# Side-chain substitutions in a nanobody directed at human alsin

The surface covered by the nanobody was a largely helical face of human alsin (ALS2), where aromatic and aliphatic side chains lay among serines and basic residues. All structures and outcomes described here were computational predictions, and none was measured experimentally.

Target sequence: GYIASLHELATTERRFYSKLSDIKSQILRPLLSLENLGTTTTVQLLQEVASRFSKLCYLIGQHGASLSSFLHGVKEARSLVILKHSSLFLDSYTEYCTSITNFLVMGGFQLLAKPAIDFLNKNQELLQDLSEVNDENTQLMEILNTLFFLPIRRLHNYAKVLLKLATCFEVASPEYQKLQDSSSCYECLALHLGRK

Starting nanobody (VHH) sequence: EVQLVESGGGVVQPGRSLRLSCAASGFTFREGAMHWVRQAPGKGLEWIGNIYFSGSTYYNPSLKSLVTISRDDSTNTLYLQMNSLRAEDTAIYYCARDSYNLETGASHSFDSWGKGTLVTVSS

The predicted pose of the binder on its target:
Amino acid sequence: GYIASLHELATTERRFYSKLSDIKSQILRPLLSLENLGTTTTVQLLQEVASRFSKLCYLIGQHGASLSSFLHGVKEARSLVILKHSSLFLDSYTEYCTSITNFLVMGGFQLLAKPAIDFLNKNQELLQDLSEVNDENTQLMEILNTLFFLPIRRLHNYAKVLLKLATCFEVASPEYQKLQDSSSCYECLALHLGRK
Amino acid sequence: EVQLVESGGGVVQPGRSLRLSCAASGFTFREGAMHWVRQAPGKGLEWIGNIYFSGSTYYNPSLKSLVTISRDDSTNTLYLQMNSLRAEDTAIYYCARDSYNLETGASHSFDSWGKGTLVTVSS
């Protein structure tokens, strides 16, 4: 029911935060610390990606912590952080997805210097684990693409959980309508950001 | 650079209410998780509560009925409302920004602090 769906949201948000934290600390930070990473343009675009990634992680971390603290007292959908601050979340997701798209359109990881490519190849098992790609034959560039577009998958997951929460209220209720509207907003954004 | 400036402290009689302010600059305030902490003379730091970017608040259970934290993102200001003040509420009150350290996966840590504002509750 309602409490079970809130636990799902809280648990999966903390898990997502942990995954993003691992990507930043084990992939992005070491990659950006290399002396010969690539051209000035490539480096600047990747630095923008890392900056937007960090902001998104910061908001997701707060959201996960808030949900965990919220579970003992929350009885109403209108208190949900997603409903109160959806535009802030949507903007942060959009800015991040725009940054990674700009990086990839300009050549992306294929334009990195040899030491950076070597770092990524050396860490392919870790990248595969973090991206949850099951096929061991998946190419590095596909793994990287899956990994850095995990936030779009998360938006779809938000939409699904919000619909589950909505089923806990009467269809005519204001709670039901707000949850359905929020779910539609996240799904629409996910579809929009997923287009090329 | 991040700057946090507390104000509103002073001498106040027992039983009165007081609102402290924390003016923030040097970062995007609306995105920050913010905390209030106090230190009574000769004692350690005591966490009062926090407020997330969402406006959600959480409080030290021993202070929950006495304090309210709020924020005004349009003026980049954090507030602490304290009611029914007692002599034991005499302390330096600080605001702090939560870093939420992504690299270590550690729980909350405070990366920026104000200088504090002194509240003295005395008849």

Residues were numbered sequentially along each chain, without an antibody scheme. In the starting model, CDR1 lay against target Lys55, Tyr58, Gln62 and Leu88. CDR2 covered target residues from Leu59 to Phe70 and from Val81 to Phe89, while CDR3 reached from target Tyr58 toward Tyr17, Lys24 and Arg29. Each variant was made from the best design at that point, called the baseline, and compared with it.

## CDR1 and the surroundings of target Tyr58

The first variant was G32F+S54M. Binder Gly32 in CDR1 had only grazed target Tyr58 and Gln62, and binder Ser54 in CDR2 had rested against target Val81. Predicted binding was essentially unchanged, and the baseline was kept. Phe32 packed against target Tyr58, while Met54 reached target Gln62, Ser66, Val81 and His85, with a backbone hydrogen bond to the last. Other contacts lapsed, including that of binder Phe53 with target Phe89, so gains and losses may have cancelled.

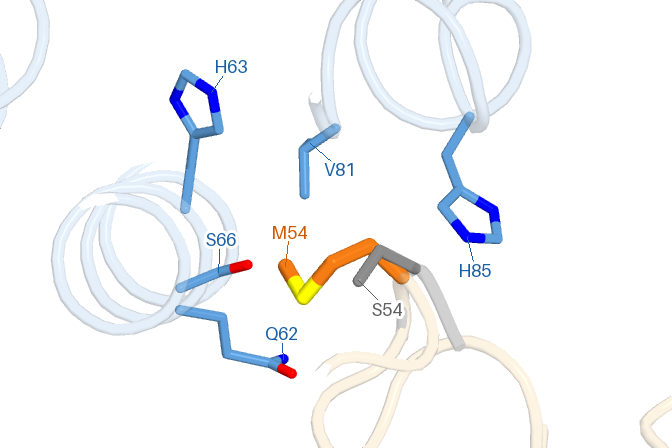
S54M is shown with target Gln62, His63, Ser66, Val81 and His85, with the old side chain in gray, the new one in orange and target residues in blue. These views use one predicted model apiece and draw its polar contacts as dashes; only those that persist from model to model count as bonds in the text.

G32H+D98F replaced the same glycine together with binder Asp98 in CDR3, which had made a backbone hydrogen bond to target Tyr58. The pair was predicted to be strongly deleterious and was not retained. The nanobody could no longer be placed reliably on the target. Two new rings near the same tyrosine might have crowded the loops, but the effect could not be assigned to either substitution.

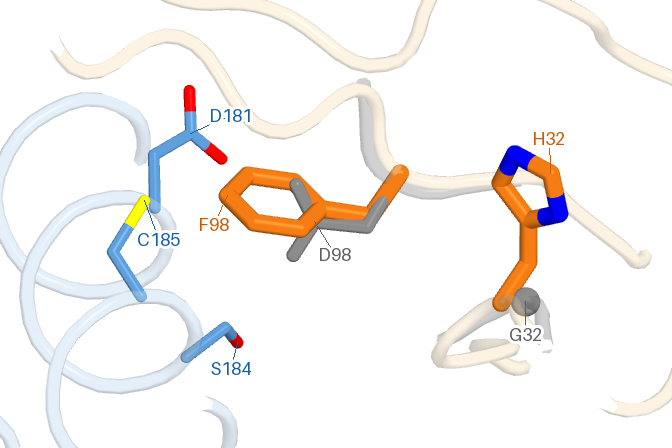
G32H+D98F is shown with target Asp181, Ser184 and Cys185, the old binder superimposed on the new pose.

In G32Y+A106E, the substitution at Gly32 was paired with one at binder Ala106, a CDR3 residue with no persistent target contact. Predicted binding was stronger, and this variant became the baseline. Tyr32 lay against target Tyr58, whereas Glu106 found no stable partner. Binder Asp98 now hydrogen-bonded to target Tyr58 through its side chain instead of its backbone, binder Ser56 met target Ser66, and binder Tyr100 exchanged packing on target Gly61 for Lys55. Aromatic packing and loop adjustment may both have helped, although neither substitution was tested alone.

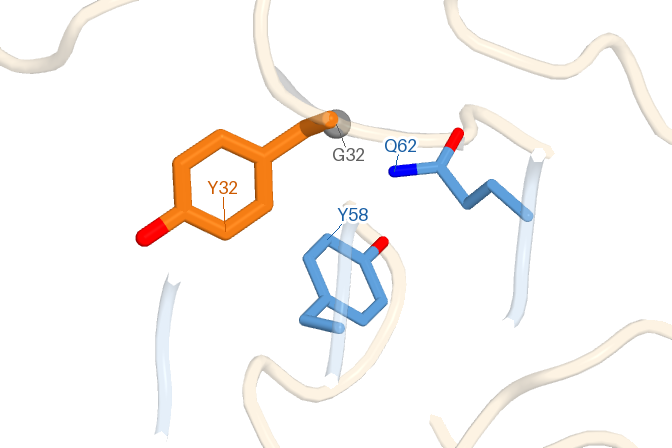
G32Y is shown with target Tyr58 and Gln62.

## CDR3 and the helix bearing target Lys24 and Arg29

E103L replaced binder Glu103, which had formed a salt bridge with target Arg29 in the starting model but had no lasting contact in the current baseline. The substitution was predicted to be neutral and was not adopted. Leu103 merely brushed target Ser51, apparently burying too little surface to matter. Binder Tyr100 gained hydrogen bonds to target Lys24 and the backbone of target Ser54, but lost its packing against Lys55.

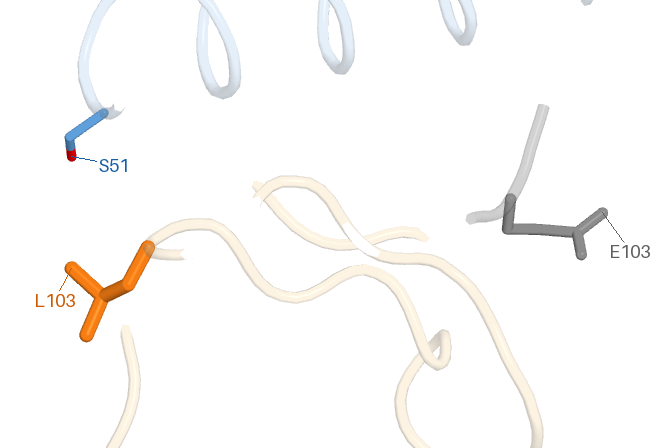
E103L is shown with target Ser51, the old binder superimposed on the new pose.

The neighboring binder residue, Thr104, also lacked a steady partner and was altered in T104I. Predicted binding stayed about the same, leaving the baseline in place. Ile104 packed against target Lys24 and Arg29 and made a backbone hydrogen bond to Arg29, while binder Glu31 lost its packing on target Lys55. The contacts did not readily explain why these additions brought no net gain.

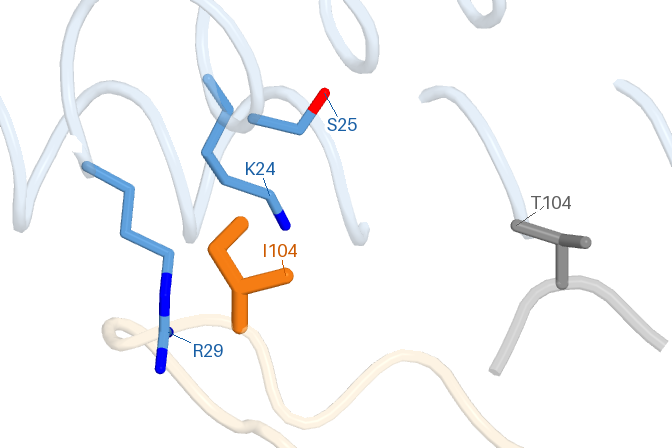
T104I is shown with target Lys24, Ser25 and Arg29, the old binder overlaid on the new pose.

E103W placed tryptophan at the site of the unengaged binder Glu103. It was predicted to boost binding and was carried forward. Trp103 lay against target Arg29 and Leu32, and the adjacent binder Leu102 gained packing on target Leu28 and Arg29, plus a backbone hydrogen bond to Arg29. A broad indole ring can lie along an arginine while also covering a nearby leucine. That reach may explain why tryptophan helped where leucine, also hydrophobic but smaller, had not.

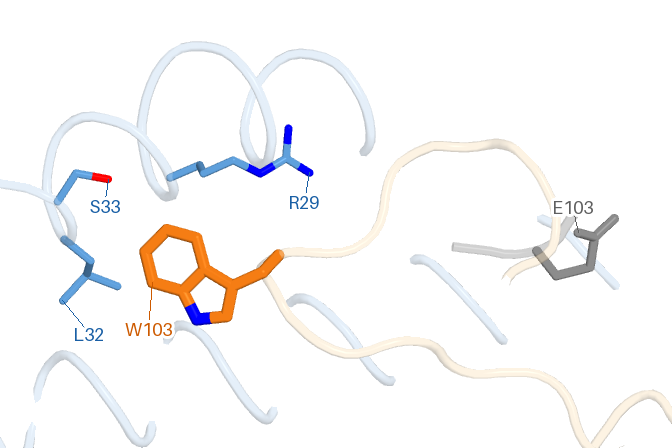
E103W is shown with target Arg29, Leu32 and Ser33, the old binder overlaid on the new pose.

N101S shortened binder Asn101, whose backbone hydrogen-bonded to target Lys24. There was no appreciable change in predicted binding, and the variant was set aside. Ser101 preserved the bond, as might be expected of a main-chain interaction. Elsewhere, binder Glu106 gained a hydrogen bond to target Tyr17, while binder Thr104 lost the backbone bond it had by then formed with target Arg29.

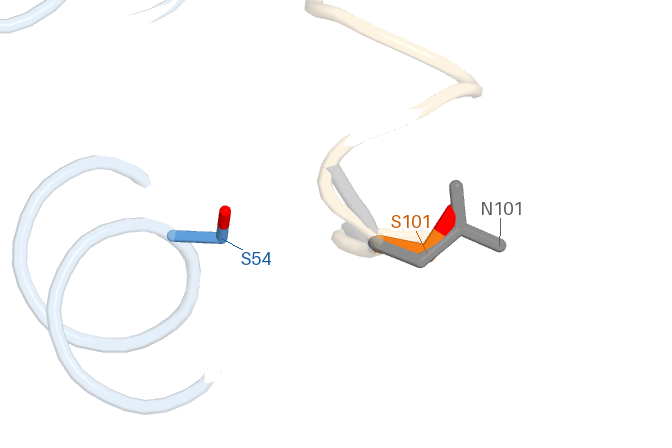
N101S is shown with target Ser54.

## Loop contacts at the center and flanks of the site

A33L enlarged binder Ala33 in CDR1, which had made a backbone hydrogen bond to target Tyr58. Predicted binding was far weaker, so alanine was kept. No dependable bound arrangement emerged from which to read new contacts. One plausible explanation was that a backbone so close to the target left no room for a leucine side chain.

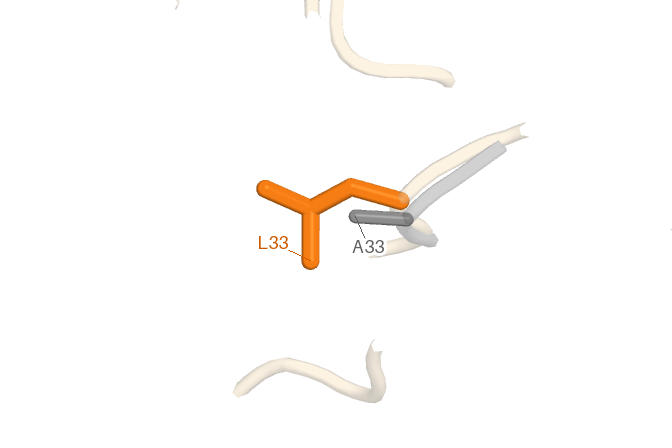
A33L is shown with the old binder superimposed on the new pose and no target residue near enough to be drawn.

L102Y altered binder Leu102, which had sat among target Lys24, Leu28, Arg29, Leu32 and Ala50, with a backbone hydrogen bond to Arg29. The substitution was predicted to diminish binding and was dropped. Tyr102 instead packed against target Ala50 and Ser51, hydrogen-bonded to the backbones of Gln47 and Ser51, and bonded through its own backbone to target Ser54. The longer, hydroxyl-bearing ring probably fitted poorly beside target Leu28 and Leu32, and its new polar contacts did not appear to compensate.

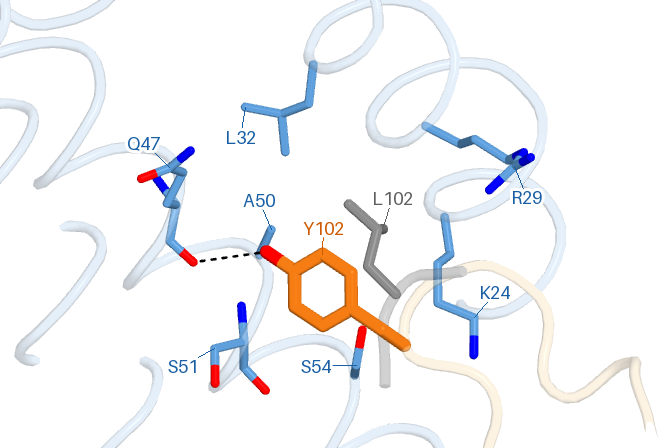
L102Y is shown with target Lys24, Arg29, Leu32, Gln47, Ala50, Ser51 and Ser54.

In CDR2, F53L replaced binder Phe53, whose ring had been surrounded by target Leu59, Gln62, Val81, His85, Leu88 and Phe89, and whose backbone had bonded to Gln62. A large drop in predicted binding followed, and the baseline stood. Leu53 kept only the packing on Gln62 and made a backbone hydrogen bond to His85. Binder Glu31, Ser54 and Tyr58 also lost hydrogen bonds. Leucine seemed unable to fill this largely hydrophobic pocket, which may have unsettled the neighboring contacts.

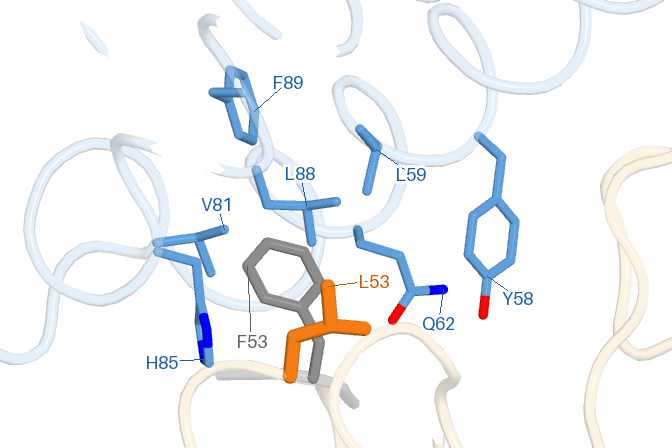
F53L is shown with target Tyr58, Leu59, Gln62, Val81, His85, Leu88 and Phe89.

N101D exchanged the amide of binder Asn101, still bonded through its backbone to target Lys24, for a carboxylate. The change was predicted to be slightly beneficial and entered the baseline. Asp101 kept the same bond, and no contacts changed elsewhere. A negative charge might have suited the nearby basic target residues, which would also fit the neutral result with serine, but no new salt bridge supported that inference.

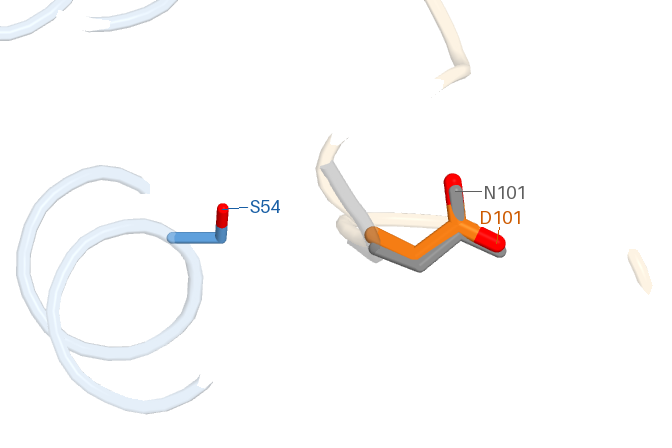
N101D is shown with target Ser54.

## CDR2 and the helix bearing target Gln62 and Ala65

Y58M replaced the binder's own Tyr58, which had leaned on target Ala65 and hydrogen-bonded to its backbone. Predicted binding was comparable to that of the baseline, which was retained. Met58 made no consistent target contact, while binder Arg30 gained packing on target Leu88 and binder Glu106 a hydrogen bond to target Ser21. The tyrosine's contacts may have been worth little, or these gains may have offset their loss.

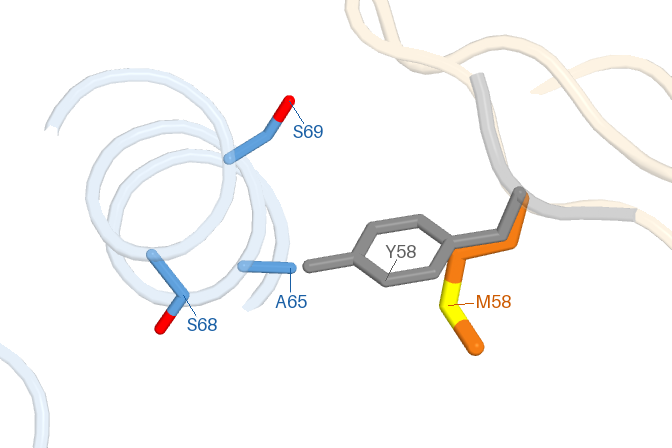
Y58M is shown with target Ala65, Ser68 and Ser69.

F53T put threonine in place of binder Phe53, the occupant of the pocket between target Leu59, Gln62 and the Val81 to Phe89 segment. It was predicted to diminish binding severely and was not kept. The model gave no trustworthy placement of the nanobody. Taken with F53L, this suggested that the pocket favored a large aromatic ring over smaller side chains, whether polar or aliphatic.

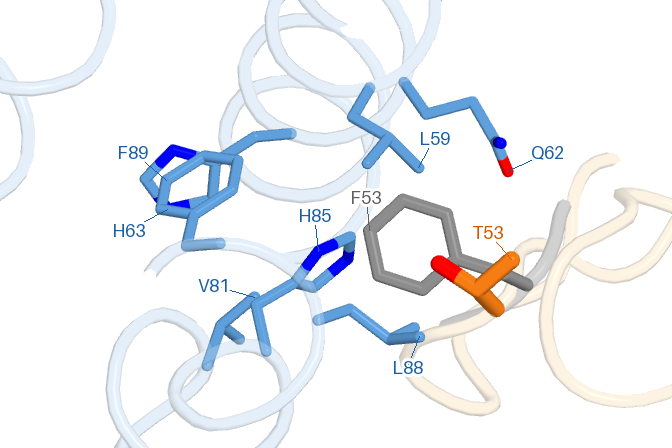
F53T is shown with target Leu59, Gln62, His63, Val81, His85, Leu88 and Phe89.

Y58H+D98M altered binder Tyr58, in contact with target Ala65, and binder Asp98, which had packed against and hydrogen-bonded to target Tyr58. Together the substitutions were predicted to be neutral, and neither was adopted. His58 stayed against Ala65 and hydrogen-bonded to target Ser69. Met98 remained against target Tyr58 and bonded to it through the backbone, while binder Glu106 gained a salt bridge with target Lys24. Similar contacts apparently stood in for those lost, suggesting that removal of the carboxylate alone did not account for the result with G32H+D98F.

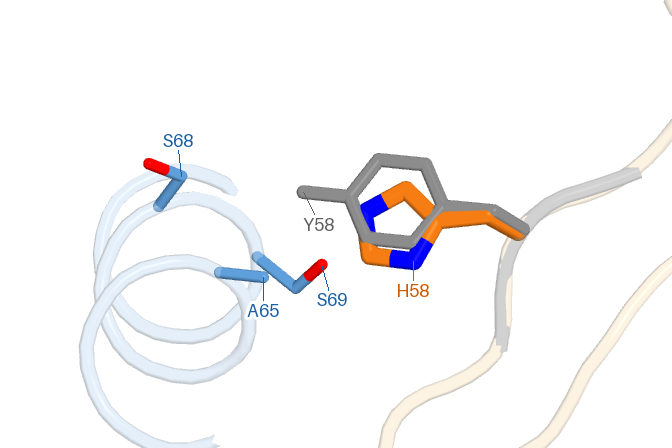
Y58H is shown with target Ala65, Ser68 and Ser69.

## The interface as a whole

The highest-ranked design carried G32Y+N101D+E103W+A106E. Its predicted binding was far stronger than that of the starting nanobody, and its interface was modelled with moderate confidence.

Final nanobody sequence: EVQLVESGGGVVQPGRSLRLSCAASGFTFREYAMHWVRQAPGKGLEWIGNIYFSGSTYYNPSLKSLVTISRDDSTNTLYLQMNSLRAEDTAIYYCARDSYDLWTGESHSFDSWGKGTLVTVSS

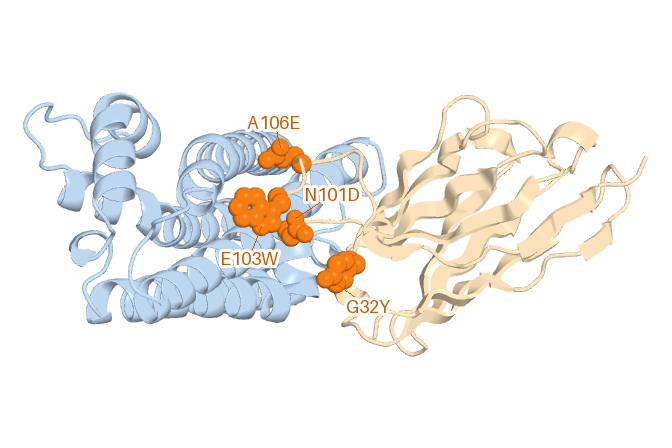
The whole final complex is shown with the target in pale blue, the binder in pale orange and side chains that differ from the start as orange spheres.

The predictions favored a binder that covered two partly hydrophobic patches. One, lined by target Leu59, Val81, His85, Leu88 and Phe89, preferred phenylalanine at binder position 53. The other, around target Leu28, Arg29 and Leu32, was best served by leucine at binder position 102 and tryptophan at 103. Between them, binder Ala33, Asp98 and Tyr100 engaged target Tyr58, and binder Glu31 formed a salt bridge with target Lys55, although positions 31 and 100 were never varied. Aspartate was slightly preferred at binder position 101, and Tyr32 and Glu106 were supported only as a pair. Binder positions 58 and 104 tolerated the alternatives tried.

The changes to avoid, according to the predictions, were smaller nonaromatic residues at binder position 53, added bulk such as leucine at 33, tyrosine at 102, and the combination of His32 with Phe98.